The target was the SMI1/KNR4 family protein SUKH-1 from Janthinobacterium.

Target sequence: MRLAPVIAAVAPYWRASPGATPASLAAIEQAMGLPLPPDLHDFLCWSDGGAGDVDGQSLSLWPARELVALNGAYQLQRYLGGQCLGIGSDGGPLCLLLDYRAGATPALAYVNFGDLDPAEVRVIAPAFGEGMALLAAGLRLD

Starting antibody Fv, with heavy chain (HC) and light chain (LC) each numbered sequentially: VH: QVQLVQSGAEVKKPGASVKVSCKASGYTFTLFYTHWVRQAPGQGLEWMGYIFPYVFITKYNEKFRGKATMTSDTSASTAYMELSSLRSDDTAVYYCARNDEDSPALLYWGQGTTVTVSS VL: DIVMTQSPSTLSASVGDRVTITCKASQDIKNPLAWYQQKPGKAPKLLISDASNLQSGVPSRFSGSGSGTEFTLTISSLQPDDFATYFCQQDRSMSLTFGQGTKLEIK

Computed backbone of the complex, before any changes:
């Protein structure tokens, strides 16, 4: 998914923040040992996290400076393994994450915070940008 | 430095409710789970559930669903647990506790709140 | 749900003894368990996390081991301060289960 179409699809619903710096994104990659996919990287440079609501479904992405700390606070890698990166939530029980298990490009996925098991991870789309476009179009999680 | 200070002992009649508070200090309240653990007189420890305040997430042990309600006030760094429709077998000490930074183990505990339910 | 069974329920021992308390899970657990000590009228105190990680300030006579379904807490040379009730605890995604406890009494 090209960045401009994802921004156009998401922007009507998104409360954006000032963009993250490339240095803050590189710090995440170093701390987590996982490369950020180009579409997420560019999204965070446009909006450093943020939140949206589509037909009553809330979504949020965590700002870059909080990603490492929140992955640690939830202990996500302890339960899900080192091939995942939590990036946001639905403001309730669902964690949005990147799933690096499925291939060269990590999938956008979700899992219930109360049931952090690799088998319970559910894929939204094969890439971040595609997944965000589906959510903006009204895809419902669980 | 890390402290969890609970509200004082309560004596209640059957059918009443009680709300126990757990005030946290010395750490970032929203970045840790706060758990509630029950201990009936002479009995072992029972996990009741948790709250994680950064994103409003709660989970209850099924045994306490409908009995206990867990909330928090992030501006006051305080967790709450309310017990409804009290019965004599709800008599227990109720603890709040916080997880360890690097594991789910409960490193810090409140002093406990004794709730006594009697006619 | 996972059931944690401790044995023995009560253990009588003398100062200087080596004691072992066992905690058995009803199925393999993914996260290593924790051990707590509780004295009457007091909140539990964490001794060991991740099966074998001794907490700061806990005497080195305490040790933990095990994996899968069987875990042990060992006190190498029992001291008067060690007479207490001991609990194991496992978790699944921060949902906790305690063992029923082992009361360690002076013989």
């Amino acid at each position: 998914m090209r960045l401009a179409p994802v921004i156009a699809a998401v922007a009507p619903y998104w409360r954006a923040s000032p963009g993250a710096t490339p240095a803050s994104l590189a710090a995440i990659e170093q701390a987590m040992g996982l490369p950020l996919p180009p579409d997420l990287h560019d999204f965070l440079c446009w909006s450093d996290g943020g939140a949206g609501d589509v037909d009553g479904q809330s979504l949020s992405l965590w700002p870059a400076r909080e990603l490492v700390a929140l992955n640690g606070a939830y202990q996500l890698q302890r339960y899900l393994g080192g091939q995942c990166l939590g990036i946001g939530s639905d403001g309730g029980p669902l964690c949005l994450l990147l799933d690096y298990r499925a291939g060269a490009t990590p999938a956008l996925a979700y899992v219930n915070f109360g049931d952090l098991d690799p088998a319970e991870v559910r894929v939204i789309a094969p890439a971040f940008g595609e997944g965000m476009a589906l959510l903006a179009a009204g895809l419902r999680l669980d | 430095q890390v402290q969890l200070v609970q509200s004082g002992a309560e004596v209640k009649k059957p059918g009443a409710s009680v709300k126990v508070s757990c005030k946290a200090s010395g750490y970032t309240f929203t970045l840790f789970y706060t758990h509630w653990v029950r201990q009936a007189p002479g009995q072992g420890l029972e996990w009741m559930g948790y709250i994680f305040p950064y994103v409003f997430i709660t989970k209850y042990n099924e045994k306490f669903r409908g009995k206990a309600t867990m909330t928090s006030d992030t501006s006051a760094s305080t967790a709450y647990m309310e017990l409804s429709s009290l019965r004599s077998d709800d008599t227990a000490v109720y603890y709040c506790a916080r997880n360890d930074e690097d594991s789910p183990a409960l490193l810090y505990w409140g002093q406990g709140t004794t709730v006594t339910v009697s006619s | 749900d996972i059931v944690m069974t401790q044995s023995p329920s009560t253990l009588s021992a003398s100062v200087g003894d080596r004691v072992t308390i066992t905690c058995k899970a009803s199925q393999d657990i993914k996260n290593p368990l924790a051990w707590y000590q509780q004295k009457p009228g007091k909140a539990p105190k964490l001794l060991i996390s991740d099966a074998s990680n001794l907490q700061s300030g806990v005497p080195s006579r305490f040790s933990g081991s095990g994996s899968g379904t069987e875990f042990t807490l060992t006190i190498s040379s029992l001291q008067p301060d060690d007479f207490a009730t001991y609990f194991c605890q496992q978790d699944r995604s921060m949902s906790l289960t305690f063992g029923q406890g082992t009361k360690l009494e002076i013989k």

All structures and outcomes below were predicted by computation, and none was checked by experiment.

## Mutant 1: LC P32F

LC P32F placed an aromatic ring in CDR-L1, where the proline only grazed target R78. Following this edit, the binder was predicted to bind far more weakly than the starting design, which remained the incumbent. No reliable complex emerged, so there were no contacts to explain the loss.

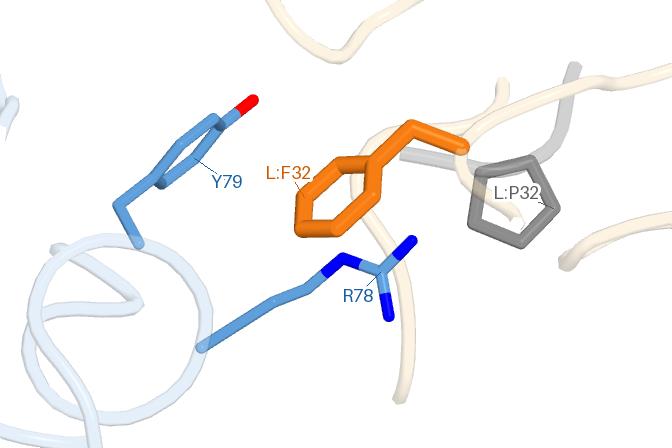
LC P32F beside target R78 and Y79, with the old side chain in gray, the new one in orange and target residues in blue. In every panel, a dashed line is a polar contact in that particular model; the text counts only contacts that most of the models share.

## Mutant 2: HC Y54K

HC Y54K replaced a CDR-H2 tyrosine that hydrogen-bonded to target E66 and lay against target L70. The computed effect was highly unfavorable, and the incumbent stayed. The mutant could not be placed confidently on the target. Although lysine could in principle pair with E66, its flexible, charged side chain may have been a poor neighbor for L70.

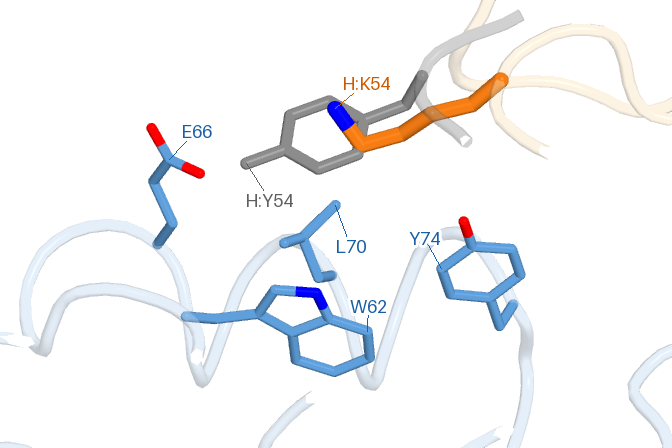
HC Y54K with target W62, E66, L70 and Y74.

## Mutant 3: HC P104M

HC P104M changed a CDR-H3 proline that rested against target R78. The sequence containing it was predicted to bind more tightly and became the incumbent.

The methionine packed against target Y79 instead. HC Y33 gained a hydrogen bond to the backbone of target Y74, LC P32 settled against target R78, and LC D91 traded a hydrogen bond to target Y79 for a salt bridge with R78. LC N31 lost its packing on target Y79, and HC Y54 its bond to target E66. The longer, more flexible side chain probably helped both by reaching an aromatic ring and by letting the interface resettle.

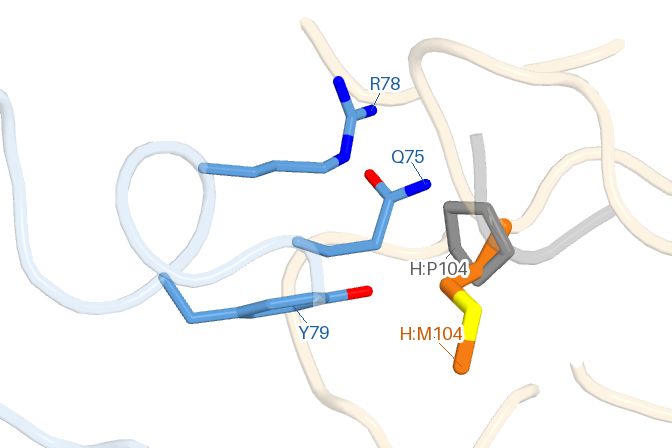
HC P104M with target Q75, R78 and Y79.

## Mutant 4: HC Y33L

HC Y33L replaced the CDR-H1 tyrosine that packed against target Y74 and hydrogen-bonded to its backbone. On this binder, the edit gave far looser predicted binding than the incumbent and was dropped. No dependable binding mode was found. Leucine lacks both the ring and the hydroxyl, and either loss could have contributed.

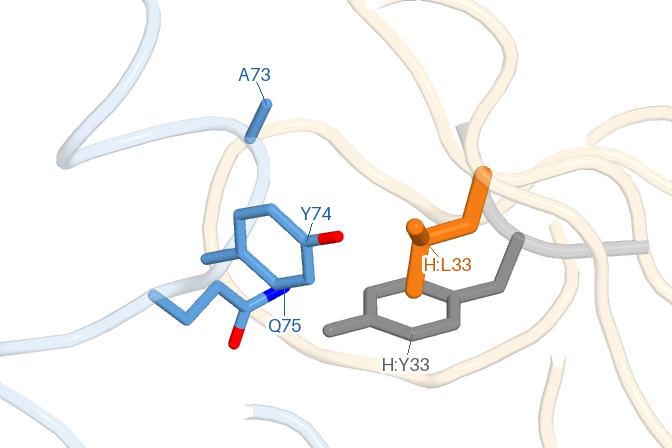
HC Y33L with target A73, Y74 and Q75.

## Mutant 5: HC Y33R

HC Y33R exchanged the same tyrosine, the partner of target Y74, for a long, positively charged residue. Following this edit, the binder was expected to bind much more weakly, and the incumbent stood. The bound arrangement was again uncertain. Arginine can donate hydrogen bonds, but that ability apparently could not replace a neutral aromatic ring.

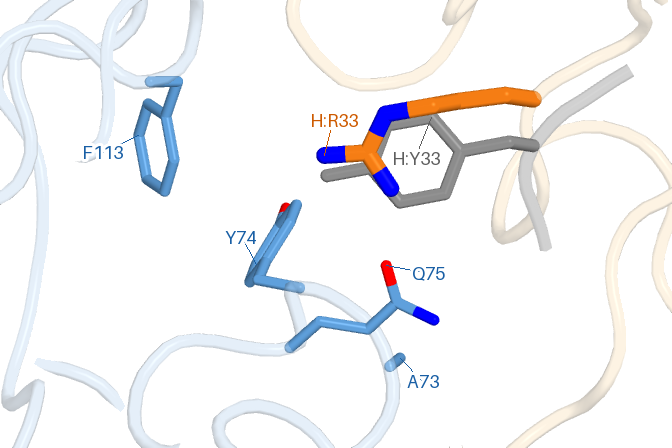
HC Y33R with target A73, Y74, Q75 and F113.

## Mutant 6: HC S103T

HC S103T added a methyl group to a CDR-H3 serine whose backbone hydrogen-bonded to target Q75. The edit had essentially no computed effect on binding and was not kept. Threonine preserved that bond and packed against target R78. HC M104 also reached target Q75, while HC D102 lost its backbone bond to target R78. These gains and losses may have cancelled.

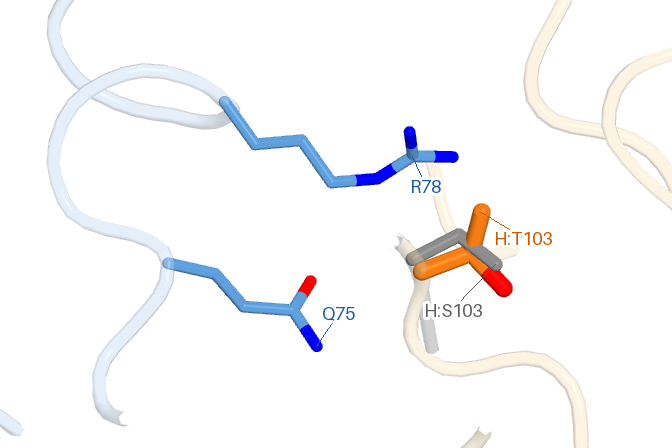
HC S103T with target Q75 and R78.

## Mutant 7: LC D91N

LC D91N neutralized a CDR-L3 aspartate that formed a salt bridge with target R78 and a backbone hydrogen bond to target Y79. The sequence containing it was predicted to bind far more loosely, leaving the incumbent in place. No trustworthy complex was obtained. Because asparagine is nearly the same size as aspartate, the missing charge opposite R78 was the likeliest cause.

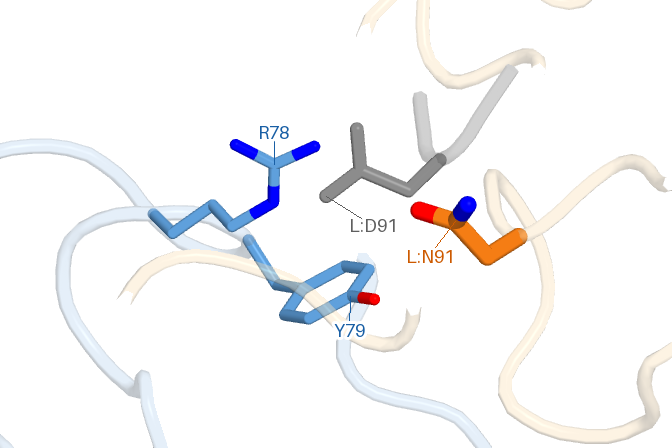
LC D91N with target R78 and Y79.

## Mutant 8: LC P32F

LC P32F was now made in the incumbent carrying HC P104M, where LC P32 packed against target R78. On this binder, the edit gave far tighter predicted binding, and HC P104M + LC P32F became the incumbent.

The phenylalanine lay against both target R78 and Y79, partners well suited to an aromatic face. HC Y54 regained its bond to target E66, while HC I57 and HC K59 gained packing against target Y74 and G114, respectively. Only HC P104M distinguished this sequence from mutant 1, so the value of the ring depended on that edit, perhaps because the resettled interface had room for it.

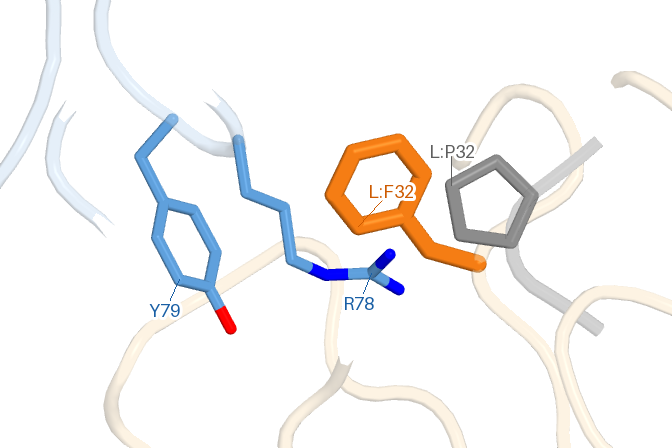
LC P32F with target R78 and Y79.

## Mutant 9: HC D100N

HC D100N removed the charge from a CDR-H3 aspartate whose backbone hydrogen-bonded to target Q75. Following this edit, the binder was predicted to bind about as strongly as before, and the incumbent was retained. Asparagine only brushed Q75. HC S103 gained packing against target R78, and HC I57 lost it against target Y74. Unlike LC D91, this aspartate had no salt bridge to the target, which may explain why its charge was dispensable.

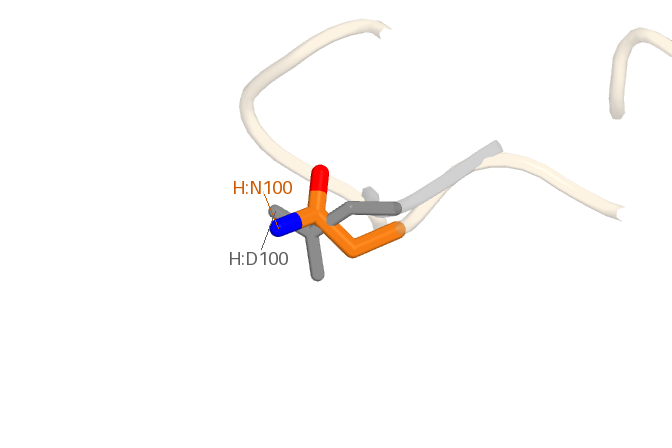
HC D100N, with no target residue near enough to be drawn.

## Mutant 10: LC M94W

LC M94W enlarged a CDR-L3 methionine that sat against target Y79, G114 and L116. The modelled effect was strongly unfavorable, and the edit was discarded. Tryptophan touched the same residues, but HC Y33 lost its bond to the backbone of target Y74. The contacts alone did not explain so large a drop, although the rigid, bulky ring may have fitted less well than a pliable methionine.

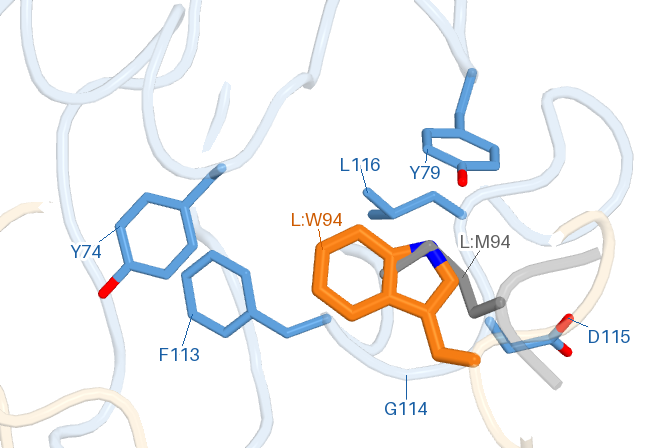
LC M94W with target Y74, Y79 and F113 to L116.

## Mutant 11: HC Y54A

HC Y54A truncated the tyrosine that bonded to target E66 and packed against target L70. The sequence containing it was predicted to bind more loosely than the incumbent and was set aside. Alanine made only glancing contact with target Y74. HC I57 also lost its packing against target Y74, as did HC K59 and LC M94 against target G114. Bulk at this position seemed to support other parts of the interface.

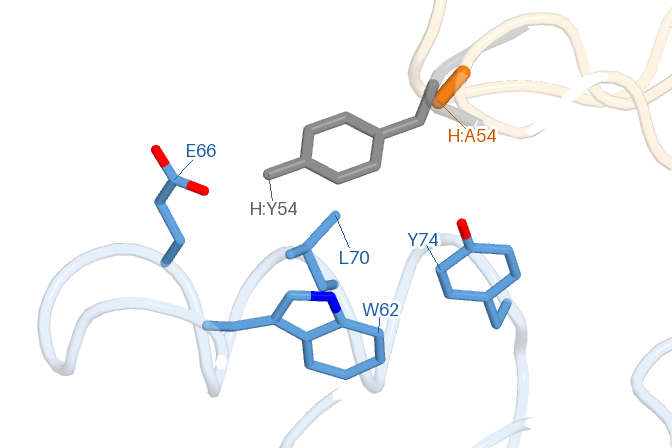
HC Y54A with target W62, E66, L70 and Y74.

## Mutant 12: HC Y54L

HC Y54L put a branched hydrophobic residue in place of the same tyrosine beside target E66 and L70. With this edit, predicted binding was much like that of the incumbent, which stayed. Leucine only skimmed target L70 and Y74. The backbone bond to target Q75 passed from HC D100 to HC E101, and HC S103 packed against target R78.

Together, the substitutions suggested that uncharged bulk mattered more here than the bond to target E66, though lysine had been tried in a different background.

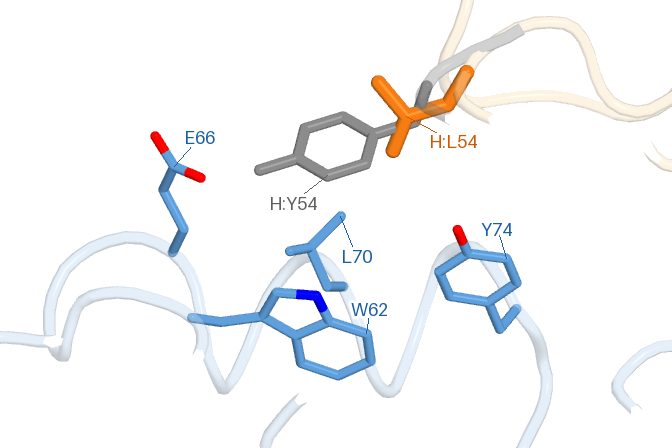
HC Y54L with target W62, E66, L70 and Y74.

## Mutant 13: HC Y33F

HC Y33F removed only the hydroxyl from the tyrosine that packed against target Y74 and bonded to its backbone. Following this edit, the binder was expected to bind more weakly, and the incumbent held. The ring still met Y74, but the hydrogen bond was gone, and HC K59 and LC M94 no longer packed against target G114. New packing of HC Y54 against target E66 and a salt bridge from LC R92 to target D117 did not compensate. The hydroxyl thus appeared to help seat the binder.

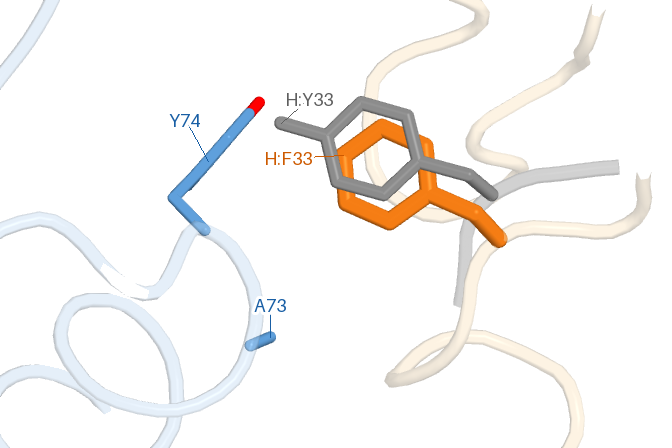
HC Y33F with target A73 and Y74.

## Mutant 14: HC V55D

HC V55D introduced a carboxylate into CDR-H2, where valine lay at the fringe of target Y74, G91 and G92. The computed effect was favorable, and the edit joined the incumbent. Aspartate hydrogen-bonded to target Y74. Meanwhile, HC Y33 lost its bond to that residue's backbone, HC I57 lost its packing there, and HC D100 lost its backbone bond to target Q75. A direct polar contact from a previously underused position apparently outweighed these losses.

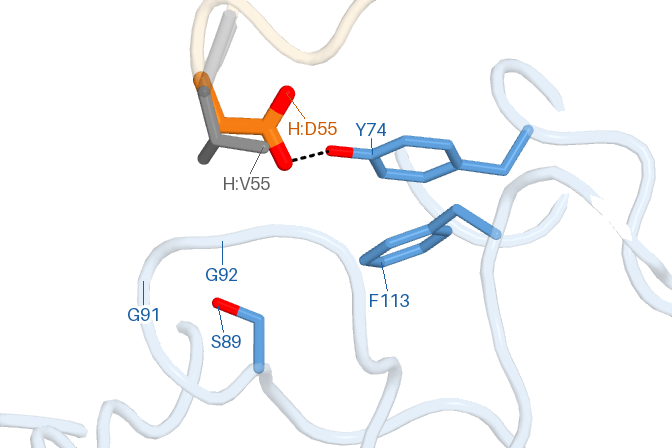
HC V55D with target Y74, S89, G91, G92 and F113.

## Mutant 15: HC S103N

HC S103N put an amide side chain at the CDR-H3 position whose backbone bonded to target Q75. The sequence containing it was predicted to bind with roughly unchanged tightness and was not adopted. Asparagine kept the bond and leaned on target R78, while HC M104 lost its packing against target Y79. As with threonine, the tolerance probably arose because the bond came from the main chain.

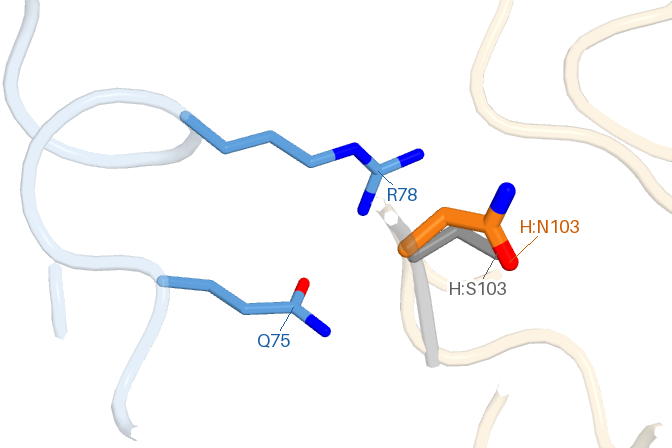
HC S103N with target Q75 and R78.

## Mutant 16: HC Y33L

HC Y33L was repeated in an incumbent whose tyrosine packed against target Y74 without hydrogen-bonding to it. On this binder, the edit gave looser predicted binding and was rejected.

Leucine still touched Y74, but HC D55 lost its bond to that residue, and HC K59 its bond to the backbone of target G114. HC L31 moved from target A73 to A69, while HC Y50 and HC F52 gained packing against target Y74 and L70, respectively. The tyrosine therefore seemed to hold its neighbors in register even without a hydrogen bond of its own.

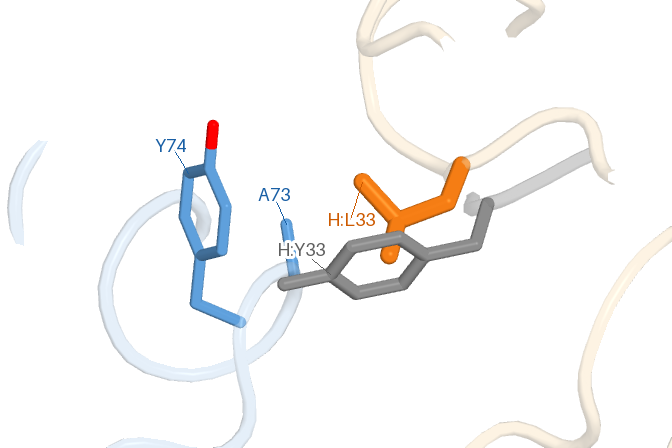
HC Y33L with target A73 and Y74.

## What the predictions favored

The best design, HC V55D + HC P104M + LC P32F, had a confidently modelled interface and was predicted to bind far more strongly than the start.

Its sequence: VH: QVQLVQSGAEVKKPGASVKVSCKASGYTFTLFYTHWVRQAPGQGLEWMGYIFPYDFITKYNEKFRGKATMTSDTSASTAYMELSSLRSDDTAVYYCARNDEDSMALLYWGQGTTVTVSS VL: DIVMTQSPSTLSASVGDRVTITCKASQDIKNFLAWYQQKPGKAPKLLISDASNLQSGVPSRFSGSGSGTEFTLTISSLQPDDFATYFCQQDRSMSLTFGQGTKLEIK

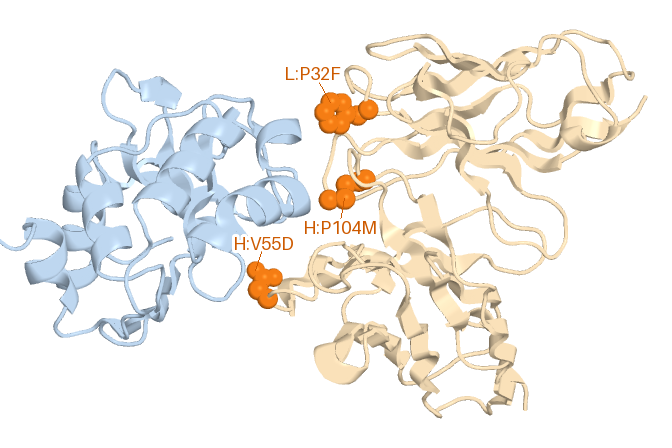
The whole final complex, with the target in pale blue, the binder in pale orange and side chains that differ from the start as orange spheres.

The predictions favored a binder centered on the target's helical residues Y74, R78 and Y79. Target R78 was best met by negative charge, supplied by LC D91 and the unvaried LC D50, and by an aromatic ring at LC 32 that also reached target Y79. That ring helped only with methionine at HC 104. A flexible methionine at LC 94 spanned target Y79 and the loop residues G114 and L116.

Around target Y74, the preferred residues were tyrosine at HC 33 and a hydrogen-bond acceptor, aspartate, at HC 55. HC 54, near target L70, called for a sizable uncharged side chain such as tyrosine or leucine. HC L31, F52, I57, K59 and D102 also made contacts but were never varied. HC 100 and HC 103 accepted the polar replacements tried, without benefit.

The predictions argued against neutralizing LC D91, placing tryptophan at LC 94, using alanine or lysine at HC 54, and replacing HC Y33, even with phenylalanine.